The target is the prophage protein PSSB64-02, or possibly one domain of it. Its site combines a largely hydrophobic strand with an acidic helical stretch and neighboring loops.

Target sequence: MPEEKLIGPVEVTRDEDGYWYHPEIPNFDEDHAAYKAWLDGQQLKVVGWHMDSDLESHPYWEEGAANCLGWEPEAPAEPGWFLLGIFDTDDGPYVQWARRLVTP

Starting minibinder, 83 residues: GLLSPKARRRERRVAFLRGAREEIDALAARGELTWENADEYLAEYRRRIERRLAAEGQLNEDDVDSQRAYIENVVAKAIRRAQ

Structure prediction before any mutation:
Amino acid sequence: MPEEKLIGPVEVTRDEDGYWYHPEIPNFDEDHAAYKAWLDGQQLKVVGWHMDSDLESHPYWEEGAANCLGWEPEAPAEPGWFLLGIFDTDDGPYVQWARRLVTP
Amino acid sequence: GLLSPKARRRERRVAFLRGAREEIDALAARGELTWENADEYLAEYRRRIERRLAAEGQLNEDDVDSQRAYIENVVAKAIRRAQ
């Protein structure tokens, strides 16, 4: 099997709607199980939360906007977290953070 | 009216996390929550998250870990602001 490249922190460049995906994540075409299996192979701890955990109001909910502009999620307090993505879901905008489980 | 199951779960999540944030901010502002005792508070919030998710039929490790990570960040910020 080819050696799989383990991903890490990269520069974050959120798009005009405020969304972003880590550029090294393959396109799984909404296959959540394939994404989760890939994350398991990366040996990452992954956490995330919806924008509604951080904000009480936003044009997304109140005006039907398609963007999450103005939402600035903060990394978990523990060192070593890097952004995995900021993306839209059926439950609204969602942020994911990753942290390396094993440091040689 | 009638909310979908997904909308009801979202409402409960929002209410729980907002209540937790408000409580944590107040505790830190009163000096009751500090770096010295933060782990005890975080353990209690983890138990609350687990109980709520179990009561909703939604208990799973990823959701517990994600909400715990959010709460940990809230605690750290509240303590820093109170200093």

The binder's arginine-rich helix 1 faced target Asp52, Glu56, Asp90 and Asp91, while helix 3 lay along the strand from Lys45 to Trp49. Every structure and outcome below was computed, and none was confirmed by experiment. Each design was made from the best one so far, called the parent.

The first design changed binder valine 14, aspartate 65 and alanine 69 all to methionine, giving a predicted loss. In the parent, Val14 on helix 1 touched target Asp52, while on helix 3 Asp65 paired with Lys45 and Ala69 rested on Val47. The variant could not be placed reliably, so crowding by the longer side chains is only a guess.

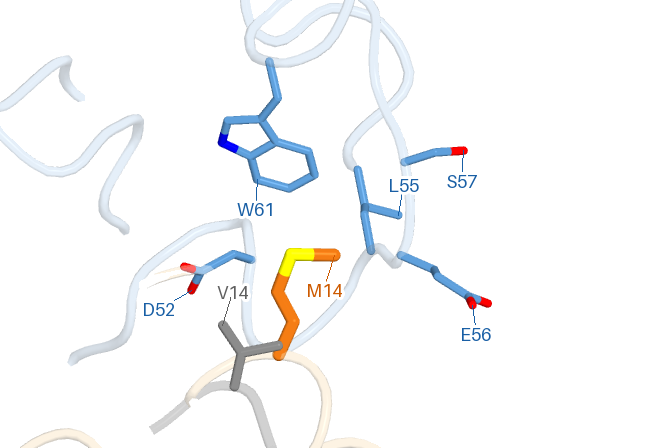
Valine 14 to methionine near target Asp52, Glu56 and Trp61, with the old side chain gray, the new one orange and target residues blue. Only one of the repeated predictions is pictured each time, with dashes for its possible hydrogen bonds; the description keeps to bonds found in a majority of the models.

Changing tyrosine 70 to glutamate in helix 3 was predicted to be deleterious. The tyrosine had lain against target Trp49 and Ser53 and hydrogen bonded to the Ser53 backbone. No dependable complex emerged, but glutamate plausibly sacrificed aromatic packing while bringing negative charge to an acidic surface.

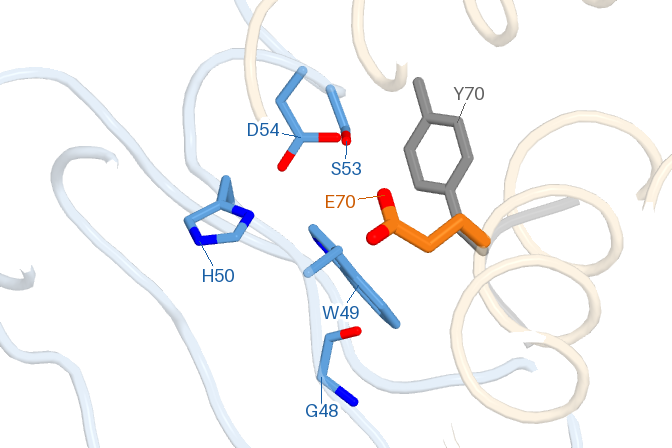
Tyrosine 70 to glutamate, overlaid on the parent's pose beside target Trp49, Ser53 and Asp54.

For aspartate 65 to serine, the predicted effect was negative. Serine cannot reproduce the aspartate's salt bridge with target Lys45, which may have mattered in this parent, although the variant's placement was too uncertain to tell.

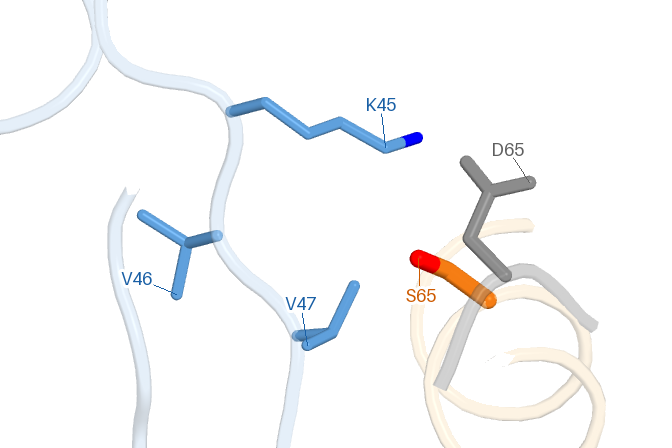
Aspartate 65 to serine, overlaid on the parent's pose near target Lys45, Val46 and Val47.

Arginine 13 to methionine in helix 1 was predicted to be neutral, and the parent was kept. Arginine had hydrogen bonded to target His50 and paired with Asp52, whereas methionine only grazed His50 and Ser53. New interactions may have compensated, as binder Arg10 gained a salt bridge with target Asp91 and binder Arg18 bonded to the Asp52 backbone.

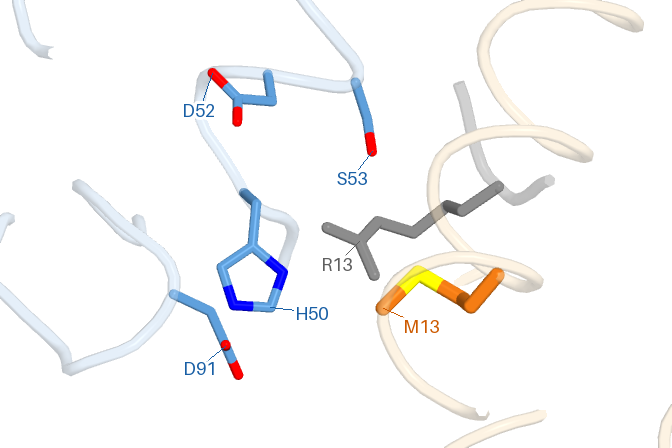
Arginine 13 to methionine, with target His50, Asp52, Ser53 and Asp91.

Alanine 69 to proline was disfavored by the calculation. The alanine had sat against target Val47, and the variant had no trustworthy binding mode. Proline lacks the backbone amide hydrogen that a helix relies on, so it probably distorted helix 3 where it met the strand.

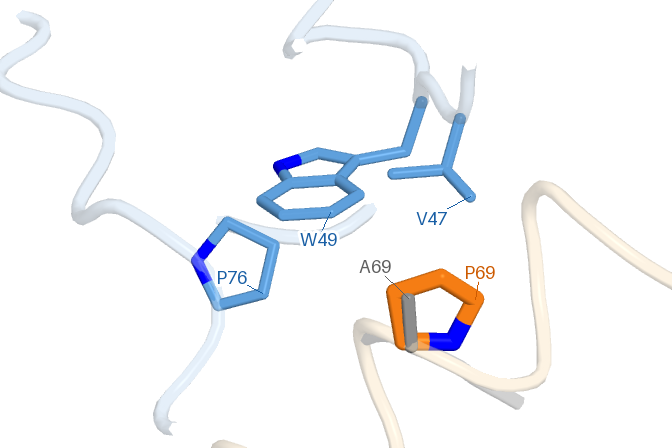
Alanine 69 to proline, overlaid on the parent's pose near target Val47, Trp49 and Pro76.

With arginine 13 to leucine, aspartate 65 to glycine and lysine 77 to arginine, the modelled interface deteriorated. The original residues had formed salt bridges with target Asp52, Lys45 and Glu74, respectively. The new contacts could not be established, but leucine and glycine carry no charge, and glycine may also have loosened helix 3.

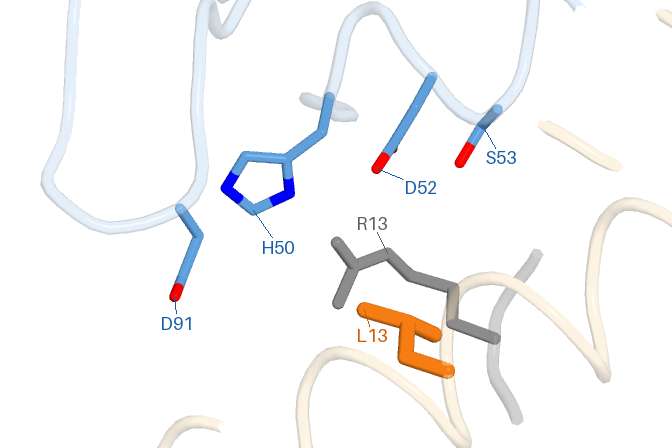
Arginine 13 to leucine, with target His50, Asp52, Ser53 and Asp91.

Lysine 6 to arginine together with aspartate 62 to phenylalanine gave a large predicted gain, and this design became the parent. On helix 1, Lys6 had touched target Asp90 and Asp91, while Arg6 hydrogen bonded to Tyr60 and the Asp90 backbone. On helix 3, position 62 traded a salt bridge with target Lys36 for packing against Tyr94.

Either the hydrogen bonds or the burial of an aromatic ring could have helped. Binder Asp65 also lost its salt bridge with target Lys45, so that pairing was evidently dispensable here.

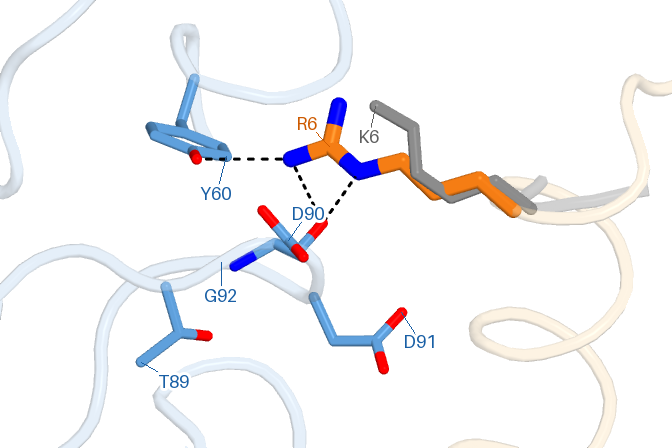
Lysine 6 to arginine near target Tyr60, Asp90 and Asp91, with the old binder superimposed on the new pose.

Alanine 76 to arginine, farther along helix 3, was predicted to be beneficial and was carried forward. Alanine had scarcely reached target Ala77, and the longer arginine settled against it. The binder also shifted, with its Arg6 exchanging hydrogen bonds for a salt bridge with target Asp91, so the benefit may not have been purely local.

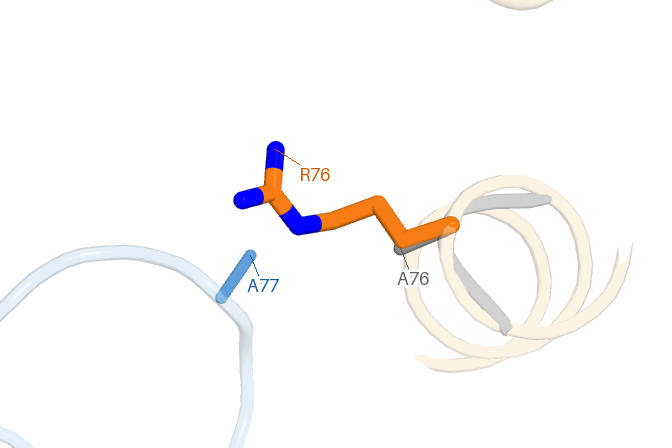
Alanine 76 to arginine beside target Ala77, with the old binder superimposed on the new pose.

Combining arginine 10 to threonine, serine 66 to threonine and tyrosine 70 to histidine produced a large predicted loss. Binder Arg10 had paired with target Asp91, Ser66 had bonded to the target's Gly48 backbone, and Tyr70 had covered its Trp49, Ser53 and Asp54. Without a credible complex, lost charge, added branching and a smaller ring all remained possible causes.

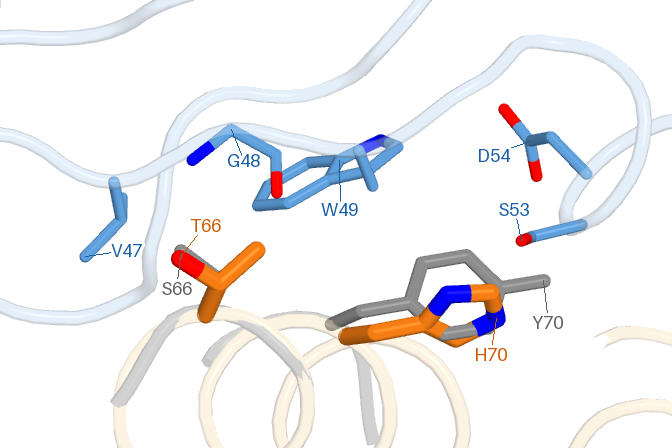
Tyrosine 70 to histidine and serine 66 to threonine, overlaid on the parent's pose near target Val47, Gly48, Trp49 and Ser53.

Valine 75 to alanine had a strongly negative predicted effect. Neither residue made lasting contact with the target, yet the binder shifted and its Arg13 lost a hydrogen bond to target Ser53. Valine may have supported helix 3 within the binder's own fold, though the contacts do not settle this.

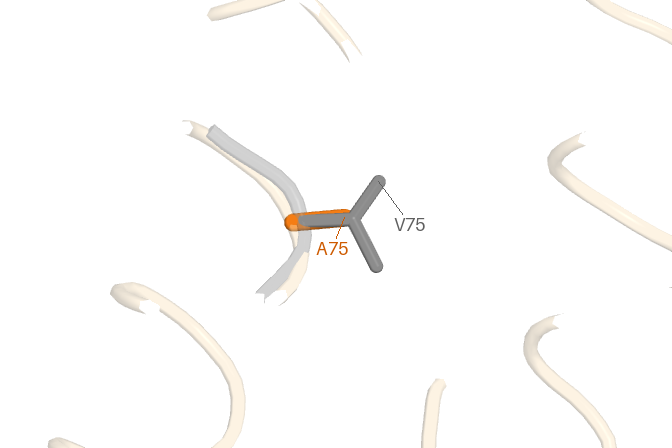
Valine 75 to alanine, with the old binder superimposed on the new pose and no target residue nearby.

The calculation disfavored tryptophan 35 to phenylalanine, in a binder loop, combined with aspartate 63 to serine in helix 3. Neither position consistently touched the target before or after. The binder moved, and its Arg6 gave up the salt bridge with target Asp91 for bonds to Tyr60 and the Asp90 backbone, which did not obviously explain the loss.

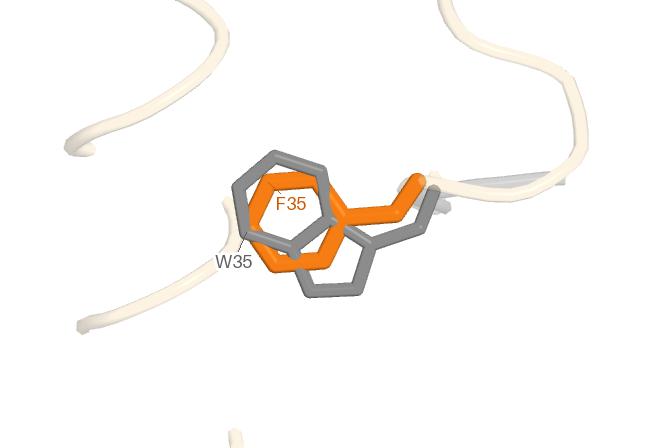
Tryptophan 35 to phenylalanine, with the old binder superimposed on the new pose and no target residue nearby.

When tryptophan 35 to phenylalanine came with alanine 38 to leucine in helix 2 and arginine 68 to leucine in helix 3, the modelled interface improved, and all three entered the parent. None of these positions held a steady target contact, and binder Arg6 switched partners much as in the preceding design, so the contacts left the gain unexplained. The leucines may have firmed up the helical bundle, but no change was tested alone.

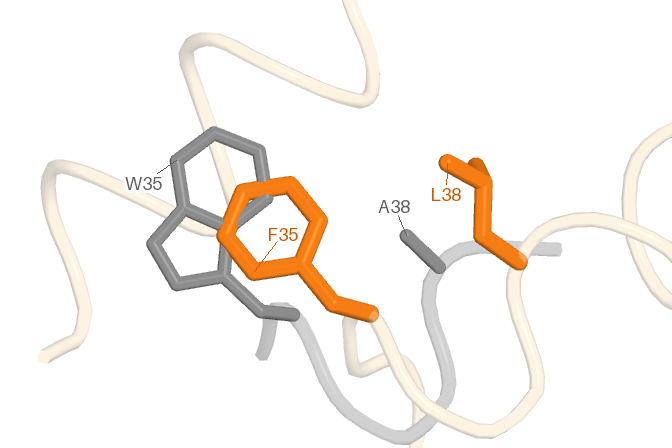
Tryptophan 35 to phenylalanine and alanine 38 to leucine, with no target residue close enough to show.

Arginine 6 to glutamate plus serine 66 to glutamine was predicted to be highly deleterious. Arg6 had bonded to target Tyr60 and the Asp90 backbone, and Ser66 had fitted against target Val47 and Gly48. The variant found no convincing placement. Glutamate was plausibly repelled by the acidic loop, and glutamine may have been too long to sit beside the strand.

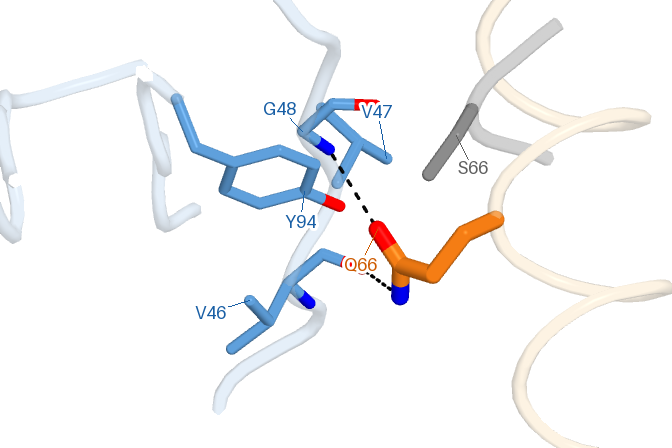
Serine 66 to glutamine, with target Val46, Val47, Gly48 and Tyr94.

Changing arginine 76 to valine brought a large predicted loss. Valine still touched target Ala77, but binder Arg13 lost its salt bridge with Asp91, and binder Phe62 moved from target Val46 and Val47 to Tyr94. Arginine's advantage over both alanine and valine may reflect its reach and its positive charge near target Glu78.

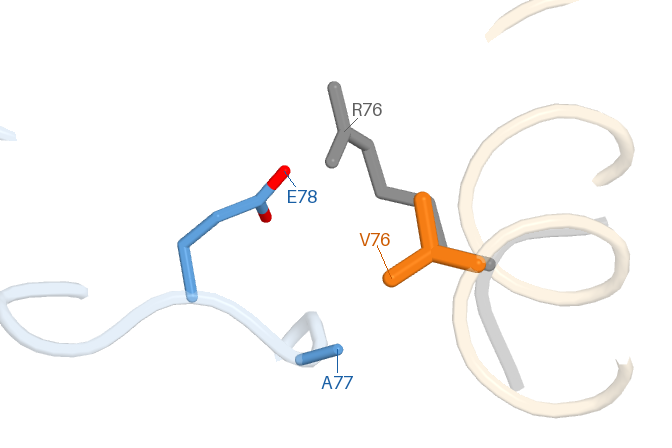
Arginine 76 to valine near target Ala77 and Glu78, with the old binder superimposed on the new pose.

Reverting arginine 6 to lysine was neutral in the calculation, so arginine stayed. Lysine kept the packing and backbone hydrogen bond at target Asp90 but lacked the bond to Tyr60. This suggested that Phe62 had supplied most of the earlier joint gain, although the parent had changed since then.

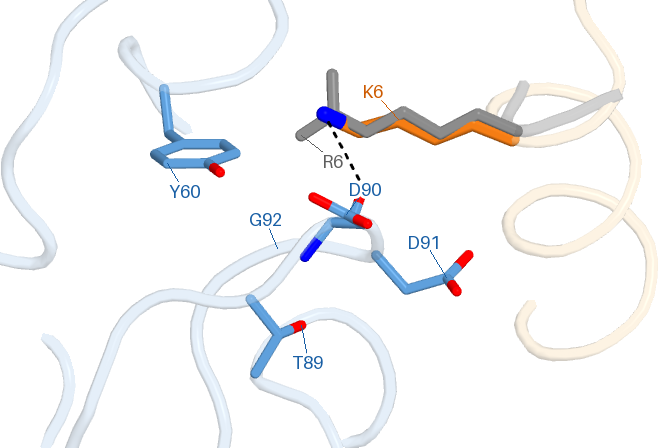
Arginine 6 to lysine, with target Tyr60, Asp90 and Asp91.

A design with valine 14 to asparagine, phenylalanine 62 to glutamate and serine 66 to glycine was strongly disfavored by the calculation. Position 14 left target Glu56 and gained hydrogen bonds to Asp52 and Ser53. Glu62 paired with target Lys36 in place of the ring's packing on Val46 and Val47, and Gly66 only brushed the strand, without serine's bond to Gly48. The new polar contacts apparently could not replace a close fit along the strand.

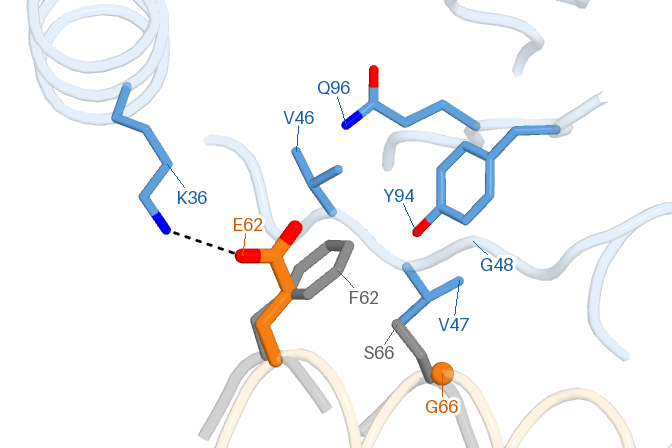
Phenylalanine 62 to glutamate and serine 66 to glycine, with target Lys36, Val46, Val47, Gly48 and Tyr94.

After aspartate 65 to glutamate, tyrosine 70 to lysine and arginine 76 to histidine, the modelled interface deteriorated sharply. These helix 3 positions had engaged target Lys45, the patch around Trp49 and Ser53, and Ala77, respectively. None of the replacements kept a stable contact, which suggested that the helix had lost its seating, without singling out a cause.

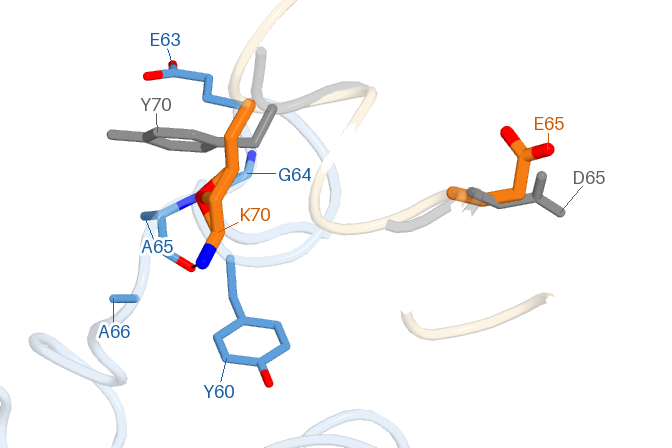
Tyrosine 70 to lysine and aspartate 65 to glutamate, with target Tyr60, Glu63 and Gly64 and the old binder superimposed on the new pose.

Leucine 17 to asparagine in helix 1, paired with lysine 77 to histidine in helix 3, gave a predicted loss. Asn17 kept leucine's contact with target Ser53 and added a hydrogen bond, while His77 touched target Glu74 and Ala77 without lysine's salt bridge to Glu74. Histidine is mostly uncharged at neutral pH and asparagine is costly to strip of water, so either could have contributed.

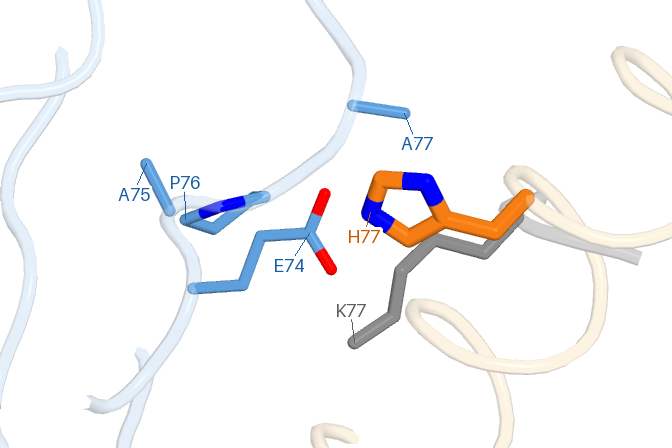
Lysine 77 to histidine near target Glu74, Pro76 and Ala77, with the old binder superimposed on the new pose.

The best design overall carried lysine 6 to arginine, tryptophan 35 to phenylalanine, alanine 38 to leucine, aspartate 62 to phenylalanine, arginine 68 to leucine and alanine 76 to arginine. It showed a large predicted gain over the start, with a confidently modelled interface.

Final sequence: GLLSPRARRRERRVAFLRGAREEIDALAARGELTFENLDEYLAEYRRRIERRLAAEGQLNEFDVDSQLAYIENVVRKAIRRAQ

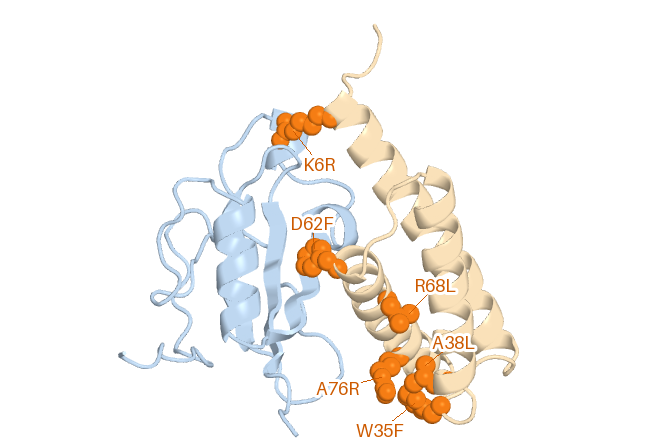
The whole final complex, with the target pale blue, the binder pale orange and side chains that differ from the start as orange spheres.

Against this target, the predictions favor a positively charged helix facing Asp52, Glu56, Asp90 and Asp91. Binder arginines 9, 13 and 18 supplied its salt bridges, although methionine was tolerated at 13 in the starting design, and lysine served about as well as arginine at 6.

On helix 3, they favor phenylalanine at binder position 62 against target Val46 and Val47, small residues such as Ser66 and Ala69 beside the strand, and tyrosine at 70 against target Trp49 and Ser53. Aspartate at 65, arginine at 76 and probably lysine at 77 complete that face. Away from the interface, they favor keeping binder Val75, along with Phe35, Leu38 and Leu68 as a set.

The calculations argue against proline within helix 3, glutamate at 70, serine at 65 and shorter side chains at 75 or 76. Acidic residues at 6 or 62 and replacements for Ser66 also look best avoided, though that evidence came only from combined changes.